Designing a helical minibinder for a polar, loop-rich site

How can a binder grip a surface made largely of groups that water already serves well? The target, a dinitrogenase iron-molybdenum cofactor biosynthesis domain-containing protein, presents loops bearing histidines, glycines, glutamates and a proline, beside helices carrying mostly charged side chains and a methionine. Covering such a site displaces water, so a partner must balance the burial of nonpolar surface against the needs of polar groups.

Target sequence: MKVCIPIEGTMVSQHFGHTPEFLIVTIEDGKAVSRKVEKSPGHEPGLLPKLMASWGVTHVITGGLGRRALDMFEERNIRVISGVSGTADEALESFLGGKLVAGENMCDH

Starting minibinder, 85 residues: SEVERLKREVRRALRRANRLNWRLYRLAKGKDRAAMQIADIISDELDYGMQRMEESRDIRELRRILRQAKGYIRALQRELEAVSQ

Structure prediction before any mutation:
Amino acid sequence: MKVCIPIEGTMVSQHFGHTPEFLIVTIEDGKAVSRKVEKSPGHEPGLLPKLMASWGVTHVITGGLGRRALDMFEERNIRVISGVSGTADEALESFLGGKLVAGENMCDH
Amino acid sequence: SEVERLKREVRRALRRANRLNWRLYRLAKGKDRAAMQIADIISDELDYGMQRMEESRDIRELRRILRQAKGYIRALQRELEAVSQ
């Protein structure tokens, strides 16, 4: 399992397409076994969904995500949990504890 | 071919829209929530447009994507002017 969290500093980003960095976490047996921060590769339209797929990302935890981006991830069998706030560590801990619901969209807040 | 020529036009337009979109986002960040929301929506549409362009060989679809990209360029230029006022 590989989780991608768009981040701004230590906080979950509310703006997926404009996020500066991504926290990539590999999970084995319910535990985070690898963490790395990838800088956004930039400014090419269409690149981020392909990059998530090429990295083997299975889940995205984000503050916000639009319908088009959600559809593109679902086409690639990437599950999305949106509407998450707080630090990336808090979001990850909630995810590992089974407290986050896939498909929730909080962009209306 | 005509398809490949049109794809080059679409790619160029989407890339230009993307540069304007990032400029809008950077100017609006922390200042104009509505403009940031517009930039976020268009970012998703540009990603989608690029994906459709790459997968398609249908000239009518490619022309539609090109028209949409040019529309985003105009909309972004208007938003950039408004934020700069």

All structures and binding outcomes here are in silico predictions, reflecting a model's assessment of the interface rather than measurement.

At the start, binder helix 1 lies against target His15, His18 and the loop from His43 to Pro45. Helix 2 runs from target His15 past Gly66, Arg68 and Met72 to Gly46 and Lys50. Each variant is made from, and compared with, the current lead, meaning the best design so far. Mutations always refer to the binder.

Variant 1. L46Y and M50S alter two helix 2 residues: Leu46 grazes target Pro45, and Met50 rests on target Pro45 and Gly46. Predicted binding is reduced. Both new side chains touch the proline, as does binder Leu14, and Ser50 hydrogen-bonds to its backbone, but position 50 leaves Gly46 and binder Arg15 loses its salt bridge to target Glu44. These losses may outweigh the gains.

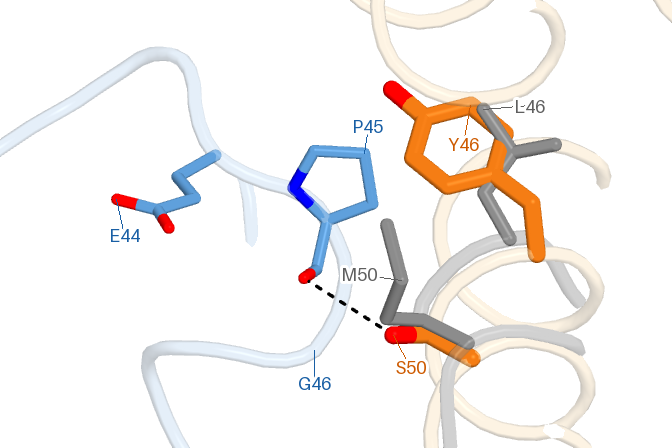
M50S and L46Y near target Glu44, Pro45 and Gly46, with old side chains gray, new ones orange and target residues blue. Each close-up shows one of several predicted models, with close polar atoms joined by dashes; the text follows the consensus of the predictions, so the two can differ.

Variant 2. M36A trims a methionine lying against target His15, while E45D shortens a glutamate that both packs and pairs with target Arg68. The variant ranks worse. Ala36 has no lasting contact, and Asp45 keeps the salt bridge without the packing. Lost side-chain contact at either position is a plausible cause.

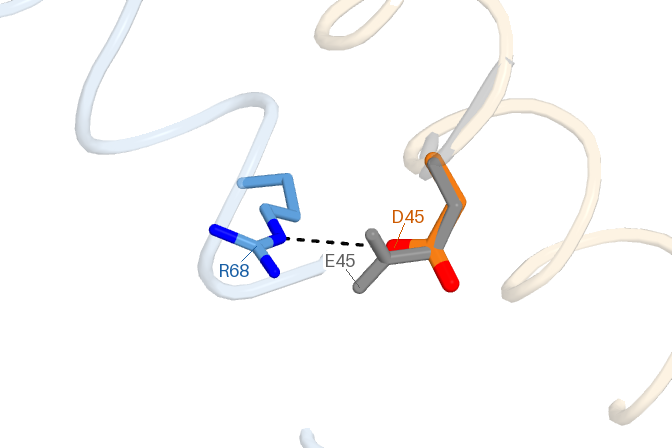
E45D beside target Arg68.

Variant 3. N18Q lengthens an asparagine that touches target Pro45 and hydrogen-bonds to the His43 backbone. D40T replaces an aspartate bonded to target His15 and His18. The calculation strongly disfavors the pair. It yields no reliable binding geometry, so new contacts cannot be assigned, although disruption of either set of hydrogen bonds could be responsible.

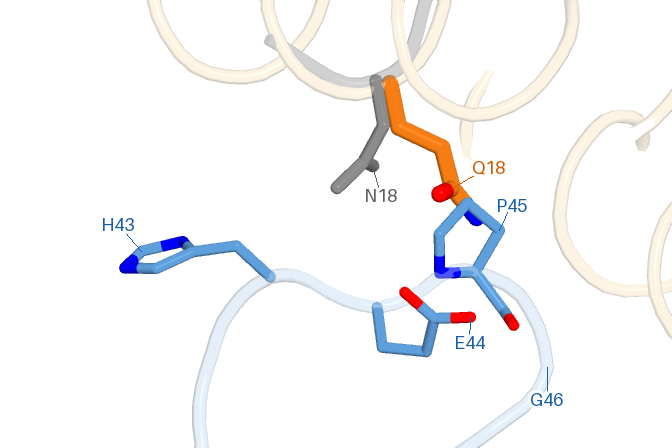
N18Q, superimposed on the earlier design's pose, with target His43, Glu44, Pro45 and Gly46.

Variant 4. N18D puts a charge on the residue bonded to the target His43 backbone, while E45T and Y48A shrink two residues touching target Arg68, of which Tyr48 also meets Met72. Predicted binding is greatly reduced. Asp18 retains only its contact with target Pro45, Thr45 hardly reaches Arg68, and Ala48 keeps Arg68 but leaves Met72. Binder Asp44 gains a salt bridge to Arg68, but Asn21 and Met50 release target His18 and Gly46, respectively. The penalty probably reflects several losses together.

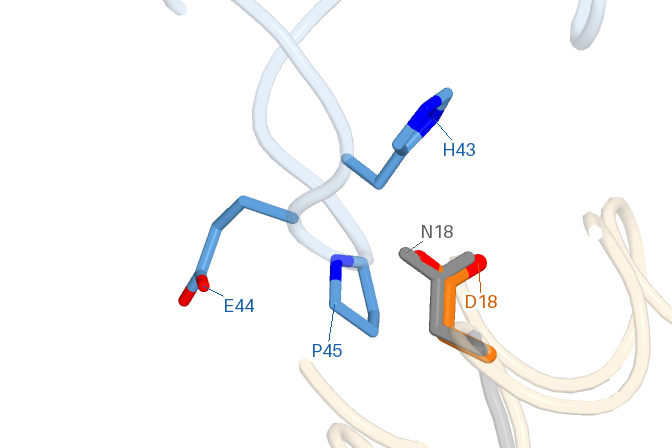
N18D beside target His43, Glu44 and Pro45.

Variant 5. R26P replaces an arginine that just brushes target His43. D47N neutralizes an aspartate that touches target Gly46 and Met72 and bonds to the glycine's backbone. Predicted binding is essentially unchanged, and the starting design remains the current lead. Pro26 makes no steady contact, Asn47 keeps the Gly46 interactions without Met72, and binder Arg15 gains contact with target Pro45. The backbone bond apparently needs no charge.

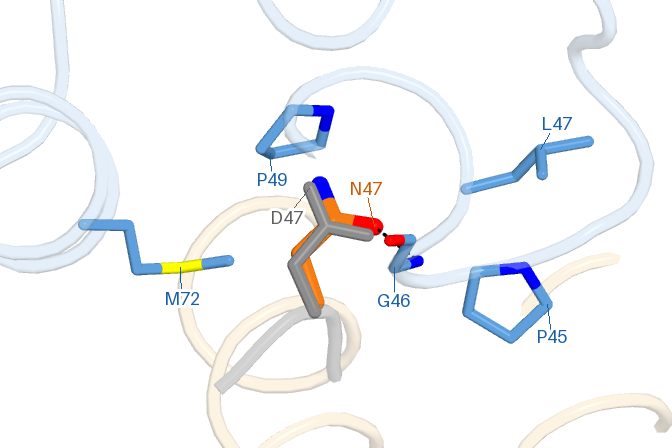
D47N among target Pro45, Gly46, Leu47, Pro49 and Met72.

Variant 6. W22F, Y25F and L46V are made together. Trp22 lies on target His18 and His43, hydrogen-bonding to the latter; Tyr25 covers target His15 and His18; Leu46 grazes target Pro45. Predicted binding is improved, and this becomes the current lead. Both phenylalanines keep the histidine packing, although the hydrogen bond goes, and binder Val46 and Arg15 settle against Pro45. Plain aromatic rings may cover the histidines at a lower cost in shed water, but better packing around the proline could equally explain the gain.

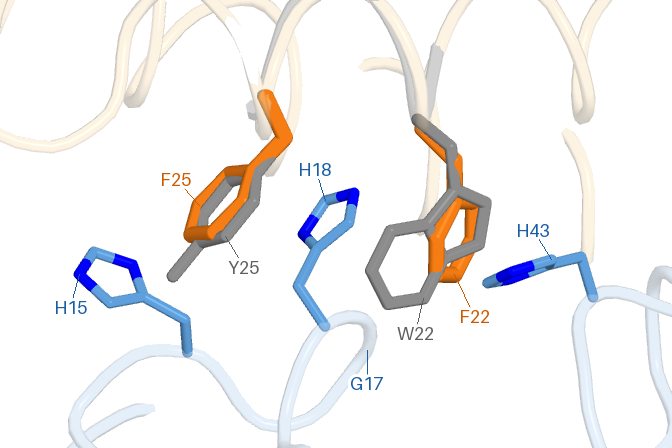
W22F and Y25F with target His15, Gly17, His18 and His43.

Variant 7. N21D, F22W and Q51E change, in turn, a hydrogen-bond partner of target His18, a ring on target His18 and His43, and a glutamine that touches target Met72 and bonds to Glu75 and Arg76. The combination is disfavored by the calculation. Asp21 keeps its bond, and Trp22 shifts from His43 to target Gly42. Glu51 holds only Arg76, through a salt bridge, perhaps because Glu75 repels it. Binder Asp44 also loses its hold on target Gly66 through Arg68, so no single mutation can be blamed.

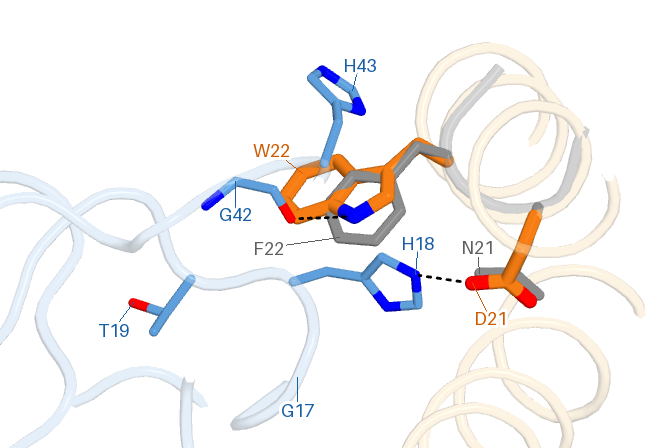
F22W and N21D with target Gly17, His18, Thr19, Gly42 and His43.

Variant 8. N18M replaces the asparagine that meets target Pro45 and the His43 backbone, and K29Y replaces a loop lysine paired with target Glu8. This variant ranks better and is carried forward. Met18 gives up the backbone bond and lies against both His43 and Pro45, while Tyr29 hydrogen-bonds to Glu8. A flexible nonpolar chain plausibly suits the histidine and proline rings, though the two mutations' contributions are not separated.

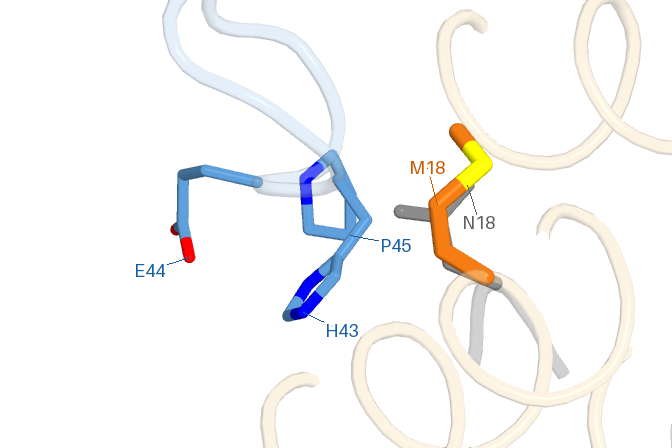
N18M beside target His43, Glu44 and Pro45.

Variant 9. E4A removes a charge that has no steady target contact, and N21D adds one at the residue bonded to target His18. The calculation favors the pair, which joins the current lead. Ala4 stays off the interface and Asp21 keeps the bond, so the contacts alone do not explain the gain. Position 21 is the likelier source, since a carboxylate is a strong acceptor for a histidine NH. If so, the accompanying mutations masked its benefit in variant 7.

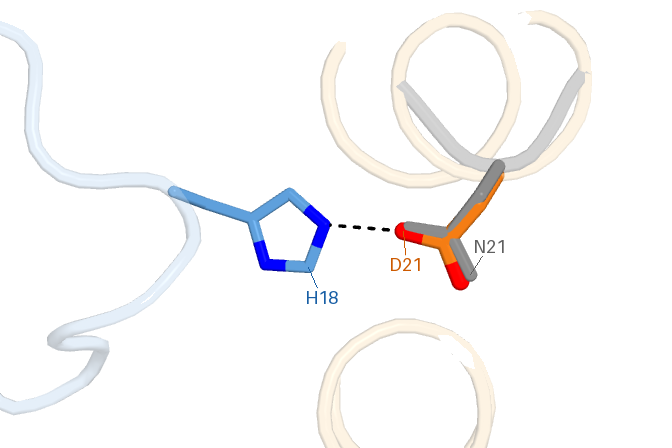
N21D beside target His18.

Variant 10. D21E lengthens the acid bonded to target His18, and R26M replaces an arginine with no steady contact. The variant ranks far worse. The model cannot place it confidently, so no contacts are available to explain the result. Because position 26 accepted proline in variant 5, suspicion falls mainly on the longer acid.

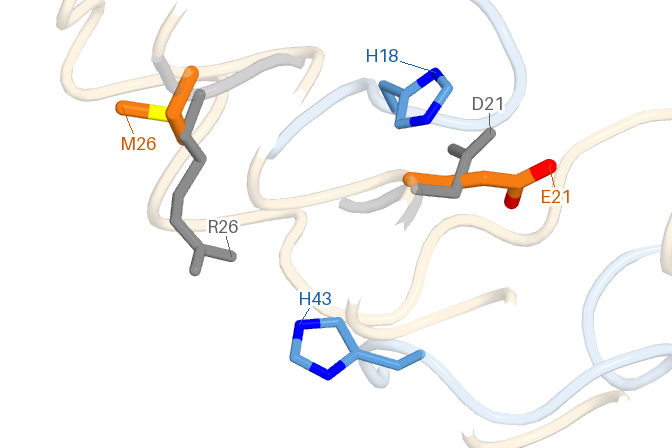
D21E and R26M, superimposed on the earlier design's pose, with target His18 and His43.

Variant 11. M18H exchanges the methionine on target His43 and Pro45 for a polar ring, and D47N alters the partner of the target Gly46 backbone. Predicted binding is reduced. The new histidine touches target His43, Glu44 and Pro45 and bonds to the Gly42 backbone, but binder Phe22 loses His43. Asn47 keeps its contacts and was tolerated earlier, which points to position 18. A residue may gain contacts at a neighbor's expense.

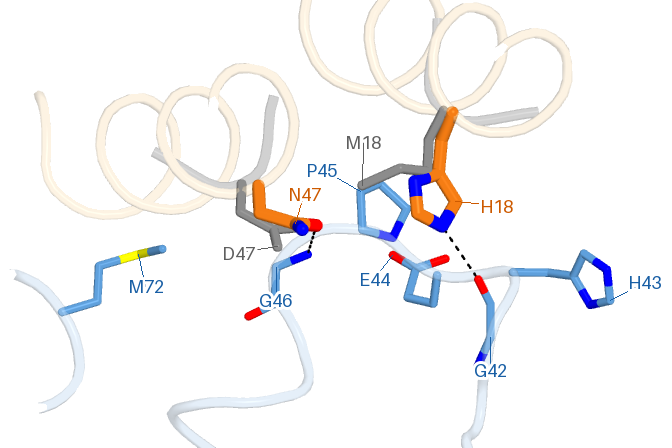
M18H and D47N with target Gly42 through Gly46 and Met72.

Variant 12. D40E extends the aspartate bridging target His15 and His18, accompanied by D47N at the contact with target Gly46. The calculation strongly disfavors this variant. Glu40 still bonds to both histidines, and Asn47 keeps its backbone bond while losing its packing. Such modest changes do not account for so large a drop; possibly the longer acid reaches the histidines only with strained geometry.

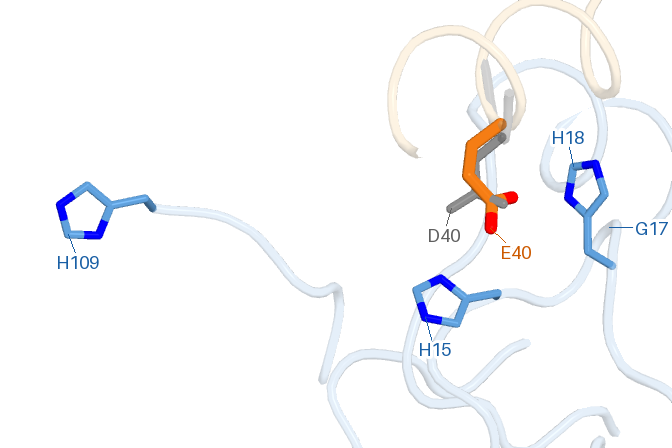
D40E among target His15, Gly17, His18 and His109.

Variant 13. D40Y and E45A remove two acids, one bonded to target His15 and His18 and the other paired with target Arg68. Predicted binding is sharply reduced. Tyr40 leans on His15 but bonds to neither histidine, and Ala45 scarcely reaches the arginine. Helix 2 thus loses two polar anchors, and either loss could be costly.

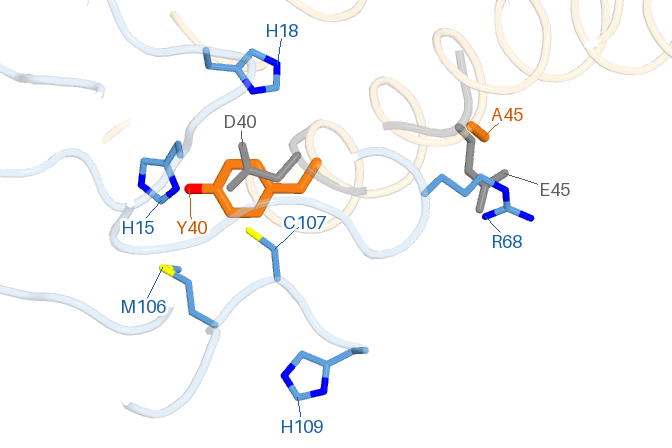
D40Y and E45A with target His15, His18, Arg68, Met106, Cys107 and His109.

Variant 14. A4R and E81A alter positions off the interface, while D47S shortens the residue that touches and bonds to target Gly46. The ranking is about the same, so the mutations are not kept. Ser47 preserves the backbone bond, although both it and binder Met50 stop packing against the glycine. As in variant 5, a small hydrogen-bonding side chain seems sufficient.

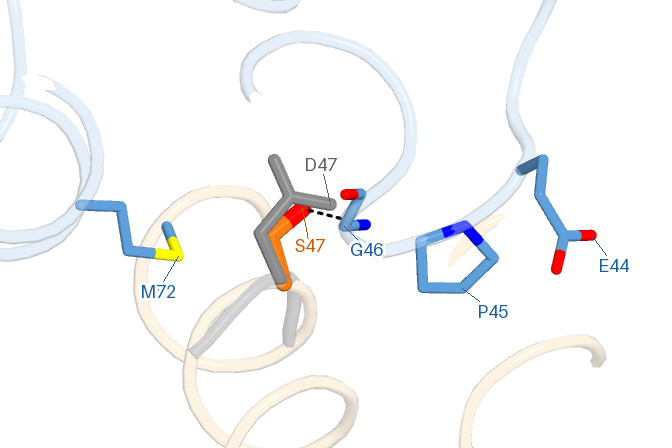
D47S near target Glu44, Pro45, Gly46 and Met72.

Variant 15. F25H and D40L both act on target His15 and His18, which Phe25 covers and Asp40 bridges by hydrogen bonds. This pair ranks far worse. His25 bonds to target Glu8 and keeps His15 but leaves His18, Leu40 merely touches His15, and binder Met36 loses that histidine. Leucine's side chain cannot hydrogen-bond, so the histidines are probably left with both poorer cover and unsatisfied polar groups.

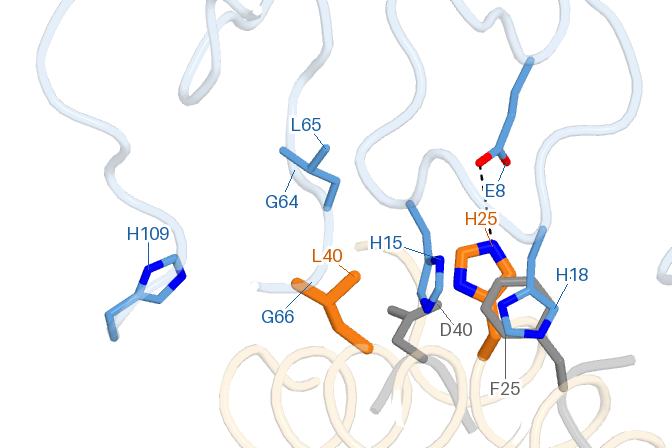
D40L and F25H with target Glu8, His15, His18, Gly64 through Gly66, and His109.

Variant 16. R15M replaces an arginine that pairs with target Glu44 and rests on Pro45. Y48H changes the ring spanning target Arg68 and Met72. The calculation disfavors the variant. Met15 keeps only the proline contact and His48 only the arginine contact, suggesting that the salt bridge, the reach to Met72, or both contribute.

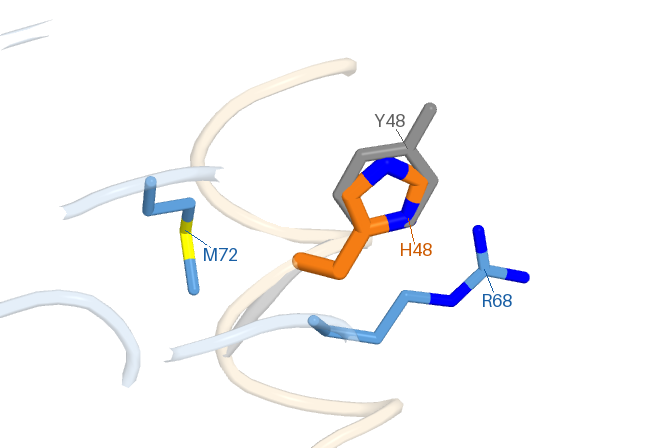
Y48H beside target Arg68 and Met72.

Variant 17. D21N and F25Y restore two starting residues, where Asp21 bonds to target His18 and Phe25 covers target His15 and His18. Predicted binding is greatly reduced. Asn21 and Tyr25 make those same contacts, and the only loss is between binder Phe22 and target Gly42, which hardly explains the size of the effect. Together with variants 6 and 9, the result suggests a preference for a charged acceptor, a ring without a hydroxyl, or both.

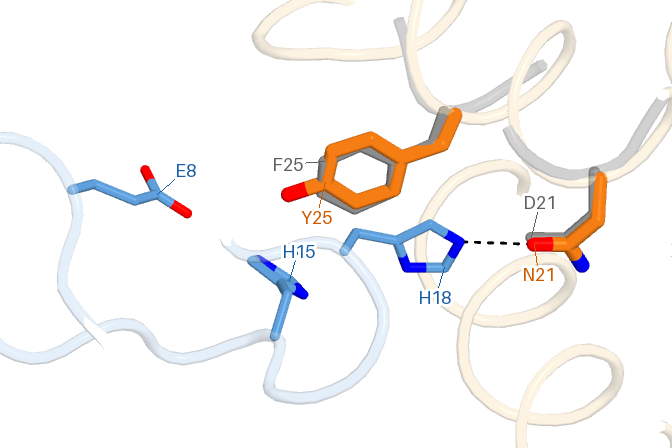
F25Y and D21N with target Glu8, His15 and His18.

Variant 18. L14G removes a side chain resting on target Pro45, and R19F replaces an arginine that skims target His43. The variant ranks far worse. Gly14 barely reaches the proline, and Phe19 finds no steady partner. On helix 2, Asp47 no longer packs against target Gly46, and Glu54 loses its salt bridge to target Lys50. Glycine may both open a gap and loosen helix 1, although R19F could share the blame.

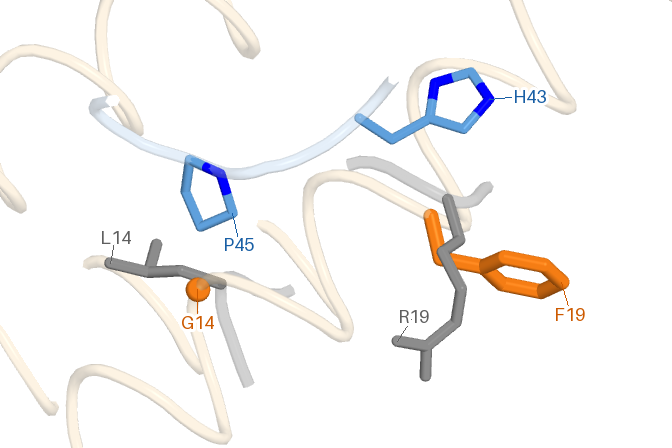
L14G and R19F near target His43 and Pro45.

Variant 19. D21E lengthens the partner of target His18, and E54A removes the acid paired with target Lys50. Predicted binding is reduced. Glu21 both bonds to and packs against the histidine, while Ala54 makes no lasting contact. Glutamate can therefore be accommodated at position 21, but neither variant carrying it is favored. The lost salt bridge may also contribute here.

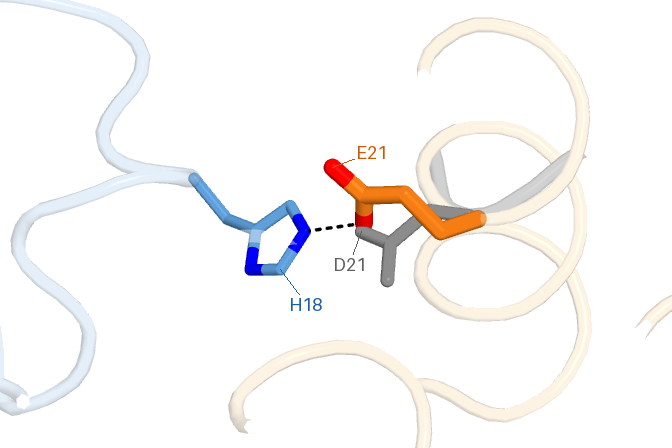
D21E beside target His18.

The best design overall is variant 9, which ranks far better than the start in predicted binding and has a confidently modelled interface. It carries E4A, N18M, N21D, W22F, Y25F, K29Y and L46V.

Final sequence: SEVARLKREVRRALRRAMRLDFRLFRLAYGKDRAAMQIADIISDEVDYGMQRMEESRDIRELRRILRQAKGYIRALQRELEAVSQ

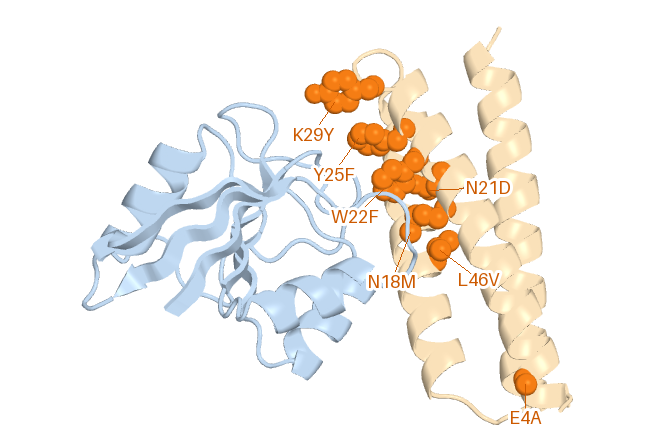
The whole final complex, with the target pale blue, the binder pale orange and side chains that differ from the start as orange spheres.

Because mutations are tested in groups, preferences at single positions remain inferences. Around target His15 and His18, the predictions favor short acids beside nonpolar cover: binder Asp21 and Asp40 supply hydrogen bonds, while Phe22, Phe25 and Met36 supply packing. Nearby, binder Tyr29 bonds to target Glu8. Around target Pro45, they favor aliphatic side chains, namely binder Leu14, Met18, Val46 and Met50, with Arg15 also pairing with target Glu44.

Along helix 2, the favored design keeps Asp44 against the backbone of target Arg67 through Ala69, Glu45 paired with target Arg68, and Tyr48 spanning that arginine and Met72. The neutral amide of binder Gln51 serves both target Glu75 and Arg76, and binder Glu54 pairs with target Lys50. Binder position 47 appears to need only a small hydrogen-bonding group.

The predictions argue most consistently against replacing binder Asp40, since every variant that does so ranks far worse, even with glutamate. They also suggest avoiding polar residues at binder position 18, a longer acid at 21, polar rings at 25, and smaller side chains that give up contact with target Pro45, Arg68 or Met72.